# Designing a minibinder against UPF0102 protein BWY09_00232

The target is UPF0102 protein BWY09_00232, from unclassified Candidatus Hydrogenedentes.

Target sequence: MKPMWPRREVRKDWQKAEDLAARYLRKKGYMLLHRNLRLDRFEVDIVAKQGDTIVFVEVRSRTYDVISTPEETIRYTKRKHLRAAARRYIAWHGEAGCYYRFDVIGVVMAPESEARIHHIENAFTMAE

Starting binder sequence: MSEEEREYVEEMIETYMIILRIQIKDFRRLVEEPDGPMKPEDLLINIRKYLRSLRELEEETDDPELLRKIRKIIKEFEELEKEVEEEIERRRQ

The two are predicted to dock like this:
Amino acid sequence: MKPMWPRREVRKDWQKAEDLAARYLRKKGYMLLHRNLRLDRFEVDIVAKQGDTIVFVEVRSRTYDVISTPEETIRYTKRKHLRAAARRYIAWHGEAGCYYRFDVIGVVMAPESEARIHHIENAFTMAE
Amino acid sequence: MSEEEREYVEEMIETYMIILRIQIKDFRRLVEEPDGPMKPEDLLINIRKYLRSLRELEEETDDPELLRKIRKIIKEFEELEKEVEEEIERRRQ
Repeated sequence: MKPMWPRREVRKDWQKAEDLAARYLRKKGYMLLHRNLRLDRFEVDIVAKQGDTIVFVEVRSRTYDVISTPEETIRYTKRKHLRAAARRYIAWHGEAGCYYRFDVIGVVMAPESEARIHHIENAFTMAE
Repeated sequence: MSEEEREYVEEMIETYMIILRIQIKDFRRLVEEPDGPMKPEDLLINIRKYLRSLRELEEETDDPELLRKIRKIIKEFEELEKEVEEEIERRRQ
């Protein structure tokens, strides 16, 4: 009845950039704490933990033919919004001894091939 | 279902179990610290997003053992949803 899971061209849930990024992070040993976390007017795509570090992850997706890679261009305003979200998270969840960082995961999607993942750790910092 | 599909569903179950524990802890702290920065309305929005994702997973899973685990997690999120809704109503009085 449903060929839902197995075929690549009909596995749209697995092709969703955030799902692919989440699975990538789990395979790399990260613990996922939140997905699509709403904090007041801000939203964080993924909040994960690696050891003592809380990682705020922005997921970007592009088609294969885009000249610039998805992870290279995080607009100034988006970086400011992500920092504001992180500050609110830390105010609520902050623990002594934790470190914080911002990562970008770029997902390059193409219709008839497997998506490619590019993970940039420390893509930008809490400081301006 | 294939072994790959089963592994994916098991990974999702483990992820949502961790998320559930965090939401429960957040709710308890929210009740204890009503003037804190966490708003129960934000927690409710997040719980409902998680429930939506879990219900989609339930619809796409046909393994009885995995379905029992998914339904248990859904029930726990639904119980938490109700508690958060009651806390929001309590604060309005």

All structures and binding outcomes described here are computed predictions, and none has been measured.

## Trial 1: Glutamate in place of Met12

With glutamate in place of Met12 in helix 1, is the binder predicted to hold the target more tightly or more loosely?

Result: Far more tightly. Methionine only grazes target Arg35, whereas glutamate forms salt bridges with target Arg26 and Arg35. A negative charge appears to suit this basic patch. The variant becomes the parent sequence, the best design so far, on which further mutations are made.

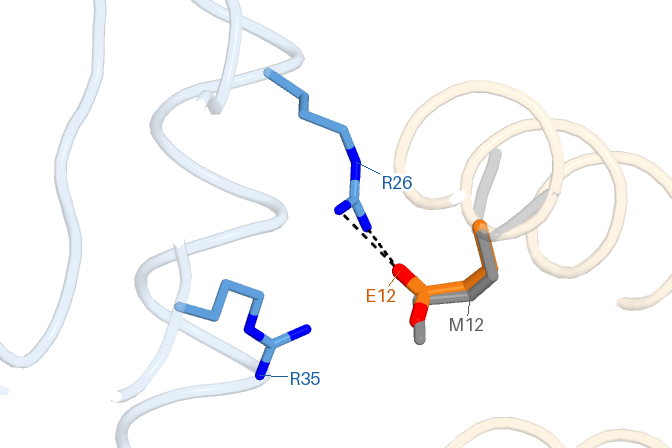
Glutamate in place of Met12 is shown with target Arg26 and Arg35, with the old side chain gray, the new one orange and target residues blue. Throughout, dashed lines are the polar contacts of just the one model drawn; the text follows the consensus of the predictions, so the two can differ.

## Trial 2: Aspartate in place of Glu11, phenylalanine in place of Arg29, isoleucine in place of Glu33

What do these mutations, two in helix 1 and the last in the loop, do to the complex's predicted strength?

Result: They weaken it greatly and are dropped. No reliable binding arrangement emerges. In the parent sequence, Glu11 pairs with target Arg23 and Lys27, Arg29 rests against target Trp92 and hydrogen-bonds to its backbone, and Glu33 skims that tryptophan. Disturbing these contacts may explain the loss, but no single mutation can be blamed.

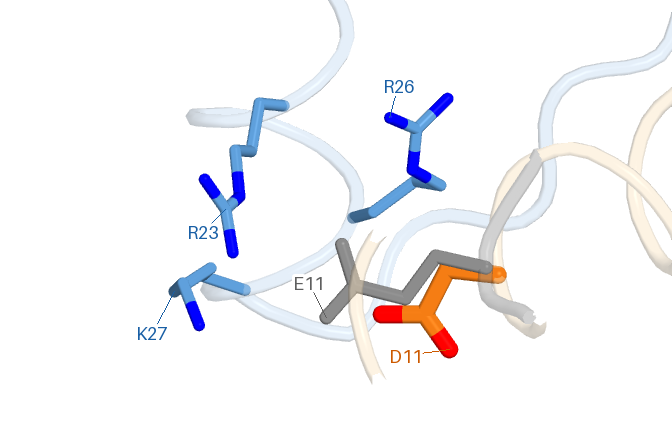
Aspartate in place of Glu11 is overlaid on the parent's pose, with target Arg23, Arg26 and Lys27.

## Trial 3: Tyrosine in place of Lys39, arginine in place of Asp42, serine in place of Tyr50

What is the expected outcome of this loop mutation and two helix 2 mutations together?

Result: Probably much diminished binding, so the parent sequence stays. Originally, binder Lys39 brushes target Asp40, while binder Asp42 and Tyr50 lie against target Arg38 and Arg35 and hydrogen-bond to the target backbone at Asp40 and Arg35, respectively. The variant cannot be placed with confidence, and the individual effects are unresolved.

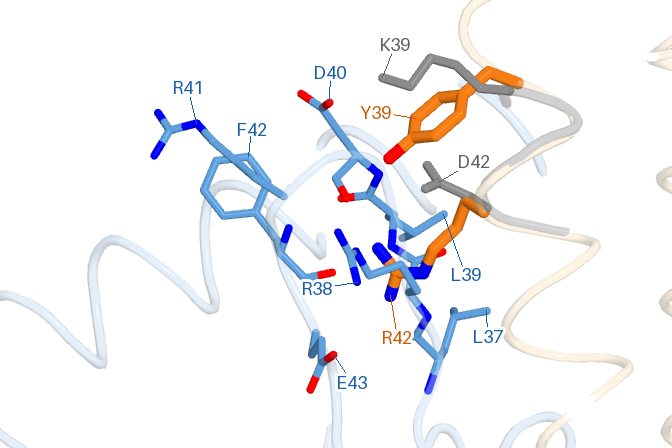
Arginine in place of Asp42 and tyrosine in place of Lys39 are overlaid on the parent's pose, with target Leu37 through Glu43.

## Trial 4: Leucine in place of Glu60

Does leucine in place of Glu60, in helix 2, tighten or loosen predicted binding?

Result: Neither; it is about the same, and the mutation is not kept. Glutamate has no persistent target contact in the parent sequence. Leucine settles against target Trp14, but this hydrophobic contact brings no evident gain.

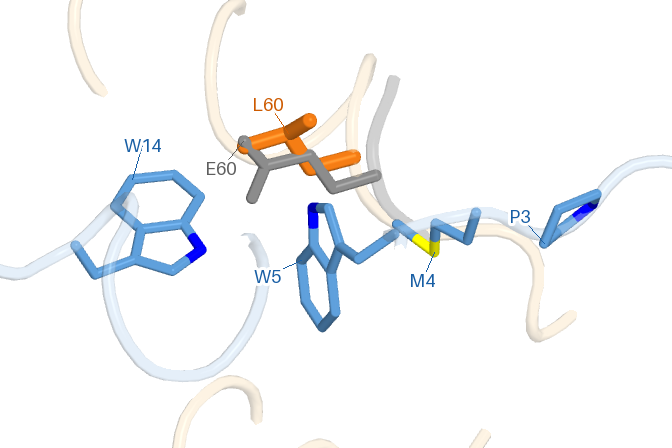
Leucine in place of Glu60 is shown with target Pro3, Met4, Trp5 and Trp14.

## Trial 5: Aspartate in place of Val9

What does aspartate at this helix 1 position do to the complex's modelled strength?

Result: It weakens it severely, so valine stays. Val9 makes no lasting target contact and the variant has no dependable pose, so contacts do not explain the loss. A charged residue with low helix propensity may disturb the binder's own fold.

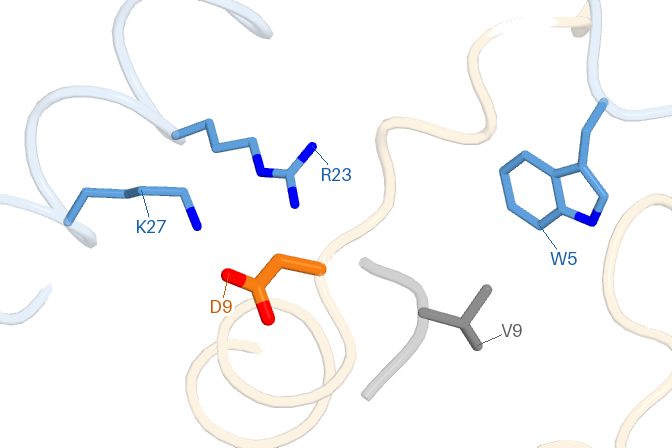
Aspartate in place of Val9 is overlaid on the parent's pose, with target Trp5, Arg23 and Lys27.

## Trial 6: Serine in place of Thr15

What binding outcome is expected from serine in place of Thr15, in helix 1?

Result: Probably much improved binding, and serine joins the parent sequence. Threonine hydrogen-bonds to target Arg26 and leans on target Leu32, while serine only lightly meets those residues and target Arg35. These sparser contacts do not account for the gain, though a smaller side chain might let its neighbours fit better.

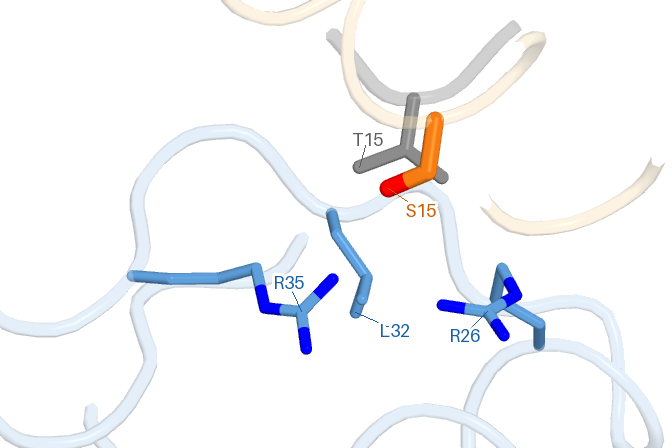
Serine in place of Thr15 is shown with target Arg26, Leu32 and Arg35.

## Trial 7: Alanine in place of Met38

Is this loop variant predicted to bind more tightly or more loosely than the parent sequence?

Result: Neither; it is predicted to bind about as well, and Met38 stays. Both residues sit against target Trp92, suggesting that methionine's length is dispensable.

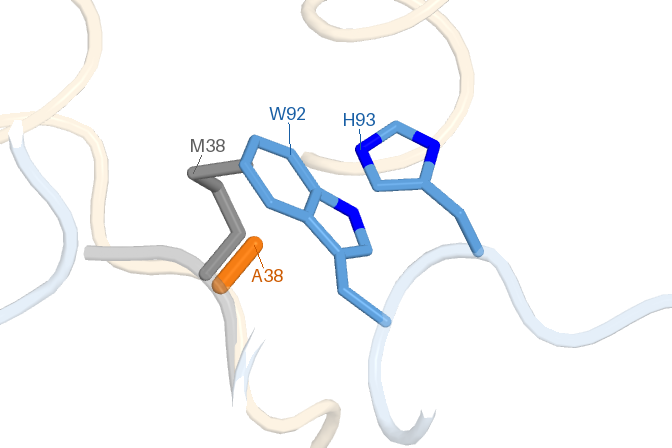
Alanine in place of Met38 is shown with target Trp92 and His93.

## Trial 8: Serine in place of Asn46

What does serine at this helix 2 position do to the complex's computed strength?

Result: It weakens it and is dropped. Asparagine lies against target Arg38 and hydrogen-bonds to its backbone. Serine, probably too short for that bond, only grazes target Asn36, Leu37 and Arg38. Binder Lys49 also loses its hydrogen bond to the backbone of target Asn36.

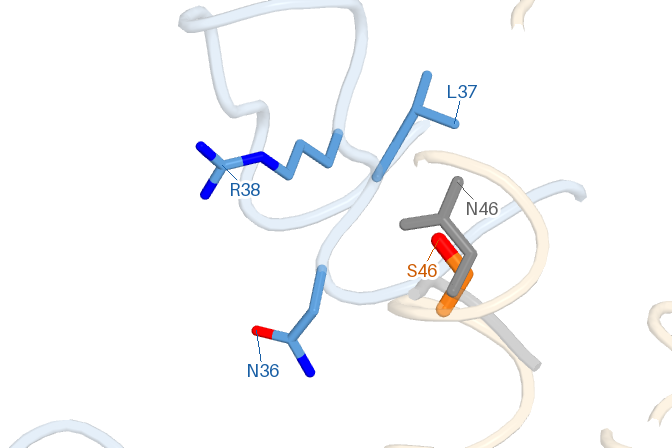
Serine in place of Asn46 is shown with target Asn36, Leu37 and Arg38.

## Trial 9: Glutamate in place of Tyr8

What is the expected outcome of glutamate in place of Tyr8, in helix 1?

Result: Probably much diminished binding, so tyrosine remains. The mutation trades packing against target Arg23 for a salt bridge with target Lys27. Meanwhile, binder Glu7 loses its bridge to Lys27, and binder Glu11 loses its bridges to both. The added acid seems to compete for partners already engaged.

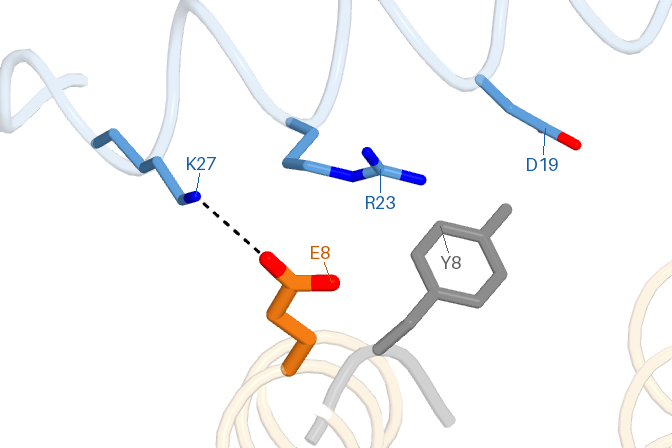
Glutamate in place of Tyr8 is shown with target Asp19, Arg23 and Lys27.

## Trial 10: Asparagine in place of Lys39

Does asparagine at this loop position make predicted binding tighter or looser?

Result: Neither, and the parent sequence stands. Lysine forms a salt bridge with target Asp40, while asparagine finds no steady partner. That bridge apparently contributes little, as is common for charge pairs exposed to water.

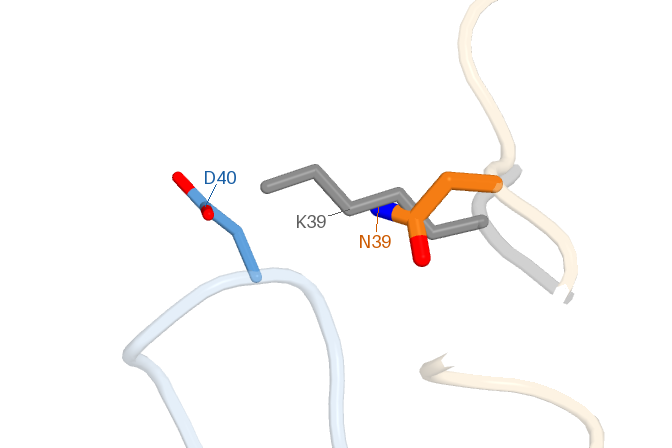
Asparagine in place of Lys39 is shown with target Asp40.

## Trial 11: Tyrosine in place of Pro37

What does tyrosine at this loop position do to the complex's predicted strength?

Result: It weakens it and is not kept. Both residues rest against target Ala91 and Trp92, so the contacts offer no explanation. Proline's rigid ring may help shape the binder's loop.

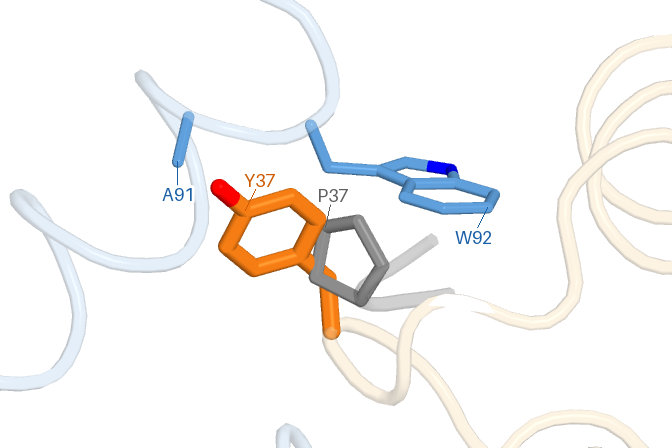
Tyrosine in place of Pro37 is shown with target Ala91 and Trp92.

## Trial 12: Aspartate in place of Glu33

What binding outcome is expected from aspartate in place of Glu33, in the loop?

Result: Probably unchanged binding, and Glu33 stays. Neither residue engages the target consistently, so shortening the side chain while keeping its charge seems to matter little.

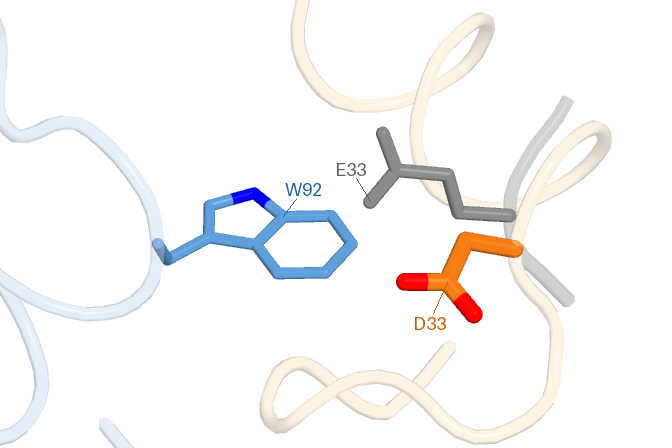
Aspartate in place of Glu33 is shown with target Trp92.

## Trial 13: Methionine in place of Pro37

With methionine at this loop position, is modelled binding tighter or looser?

Result: Looser, so proline remains. Methionine keeps the contact with target Ala91, and its backbone hydrogen-bonds to target Arg88, but packing against target Trp92 is lost. Since tyrosine also falls short, proline's hold on the loop shape is a plausible shared explanation.

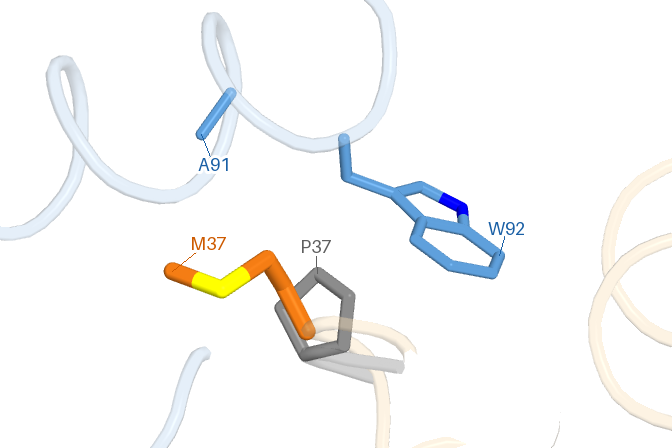
Methionine in place of Pro37 is shown with target Ala91 and Trp92.

## Trial 14: Phenylalanine in place of Ser15, glycine in place of Met38, arginine in place of Lys49

What do these mutations, in helix 1, the loop and helix 2 respectively, do to the complex's computed strength?

Result: They weaken it greatly and are dropped. Phenylalanine presses against target Leu32, His34 and Arg35, replacing serine's light contacts. Glycine gives up methionine's packing and only skims target Arg88 and Trp92. Arginine retains lysine's bonds to target Glu43 and the Asn36 backbone, but approaches the positively charged target Arg38.

Elsewhere, binder Ile19 and Asp26 gain packing against target His34 and Trp92, respectively, and binder Lys39 nears the like charge of target Arg88. Binder Glu7 and Glu11 lose their bridges to target Lys27, and binder Tyr8 leaves target Arg23. Bulk at position 15 may shift helix 1, although this trial cannot isolate the cause.

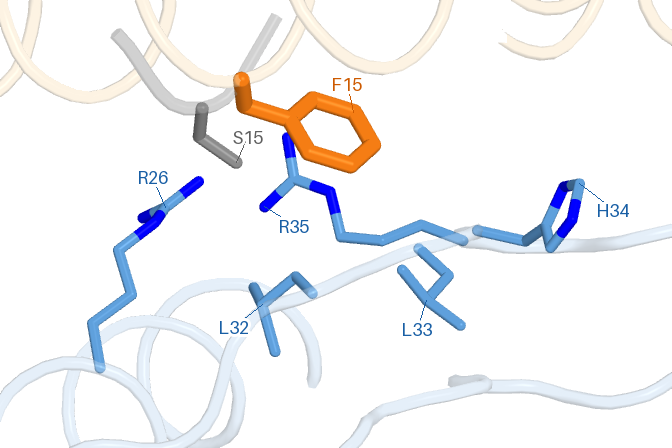
Phenylalanine in place of Ser15 is shown with target Arg26 and Leu32 through Arg35.

## Trial 15: Arginine in place of Glu11

What is the expected outcome of this charge reversal in helix 1?

Result: Probably much diminished binding, so glutamate stays. Its salt bridges with target Arg23 and Lys27 give way to a glancing contact with target Arg26, and binder Glu7 also loses its bridge to Lys27. This basic target helix likely repels the arginine.

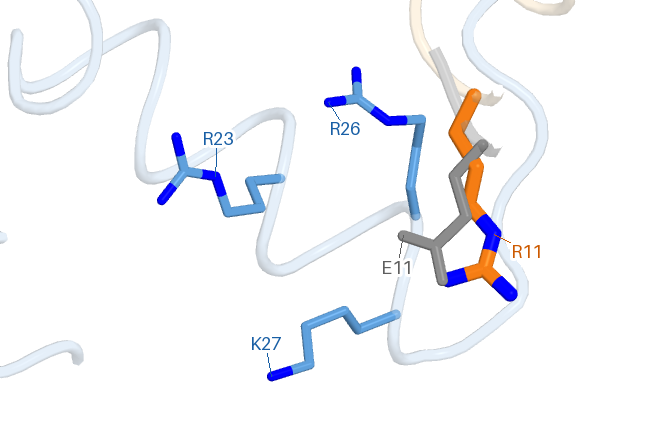
Arginine in place of Glu11 is shown with target Arg23, Arg26 and Lys27.

## Trial 16: Proline in place of Glu12

Is this helix 1 variant predicted to bind more tightly or more loosely than the parent sequence?

Result: Far more loosely, and it is set aside. No trustworthy bound structure emerges. Proline cannot reproduce glutamate's salt bridges with target Arg26 and Arg35, and it may also kink the helix.

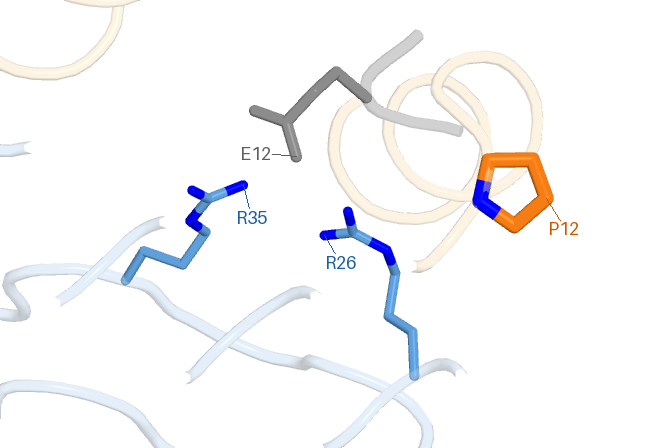
Proline in place of Glu12 is overlaid on the parent's pose, with target Arg26 and Arg35.

## Trial 17: Glutamine in place of Glu11, tryptophan in place of Arg29, tyrosine in place of Pro37

What do these mutations in helix 1 and the loop do to the complex's modelled strength?

Result: They weaken it sharply and are dropped. The variant's placement is uncertain. Glutamine lacks the charge that pairs with target Arg23 and Lys27, and the other mutations replace two residues that hold target Trp92. Tyrosine at position 37 is unfavorable alone, but each mutation's share here is unknown.

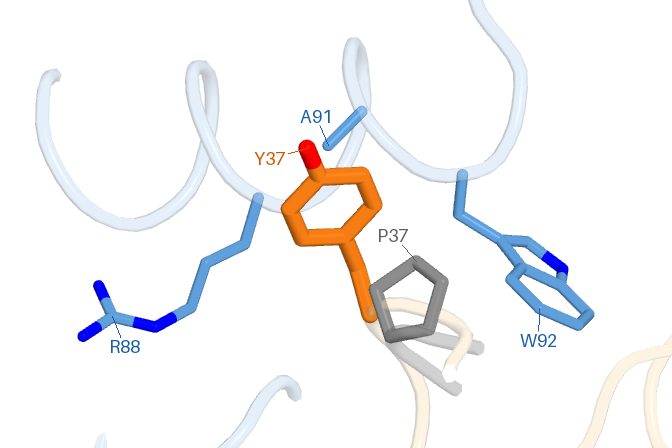
Tyrosine in place of Pro37 is overlaid on the parent's pose, with target Arg88, Ala91 and Trp92.

## Trial 18: Serine in place of Gly36, arginine in place of Lys49, valine in place of Glu60

What binding outcome is expected from this loop mutation combined with two in helix 2?

Result: Probably improved binding, and all three are kept. Serine nestles against target Trp92, which glycine scarcely reaches. Arginine preserves lysine's salt bridge with target Glu43 and hydrogen bond to the target's Asn36 backbone, though it sits near the like charge of target Arg38. Valine trades glutamate's faint contact with target Lys12 for packing against target Trp14.

Binder Glu5, Tyr8 and Tyr16 also gain packing against target Lys12, Gln15 and Arg35, respectively. Broader packing may explain the gain, but no mutation can be credited alone.

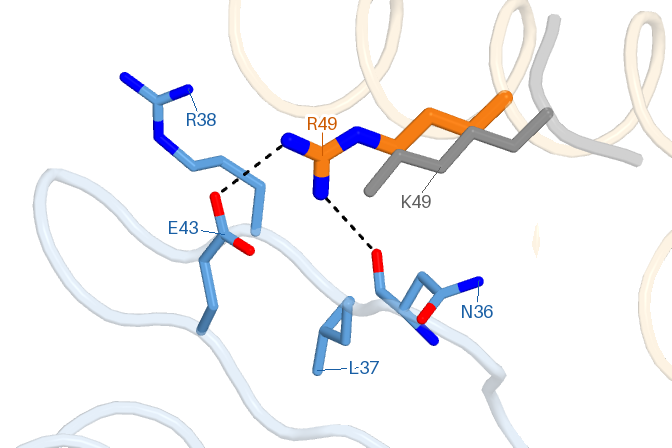
Arginine in place of Lys49 is shown with target Asn36, Leu37, Arg38 and Glu43.

## The design with Glu12, Ser15, Ser36, Arg49 and Val60

The trial 18 variant is the best overall, with a confidently modelled interface and far better predicted binding than the starting design.

Final binder sequence: MSEEEREYVEEEIESYMIILRIQIKDFRRLVEEPDSPMKPEDLLINIRRYLRSLRELEEVTDDPELLRKIRKIIKEFEELEKEVEEEIERRRQ

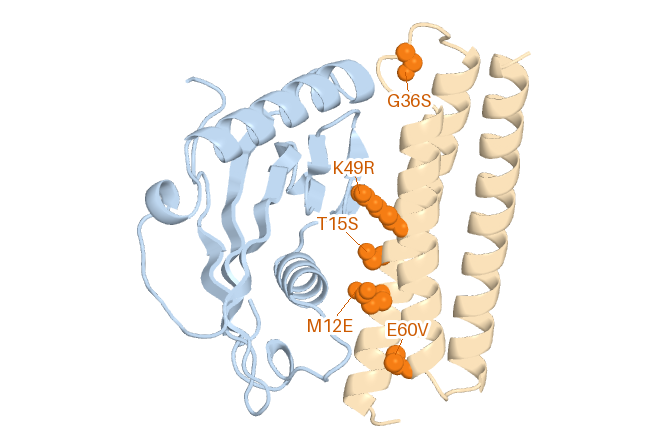
The whole final complex is shown with the target pale blue, the binder pale orange and side chains that differ from the start as orange spheres.

## What this target wants from a binder

On binder helix 1, the predictions favor glutamates at positions 11 and 12, facing target Arg23, Arg26, Lys27 and Arg35. They also favor aromatic Tyr8, nonpolar Val9 and a small serine at position 15.

Around target Trp92, the favored design retains binder Arg29 and the rigid Pro37. On helix 2, it uses Asp42, Asn46, a basic residue at 49 and Tyr50 to hydrogen-bond to the target backbone between Arg35 and Asp40, although of these four only Asn46 is tested alone. Binder Ser36, Arg49 and Val60 are favored as a group, while positions 33, 38 and 39 tolerate the single mutations tried.

The predictions argue against acids at binder positions 8 and 9, a positive charge at 11, proline at 12, replacing Pro37 and shortening Asn46. Bulk at position 15 is also suspect, though it is tested only in combination.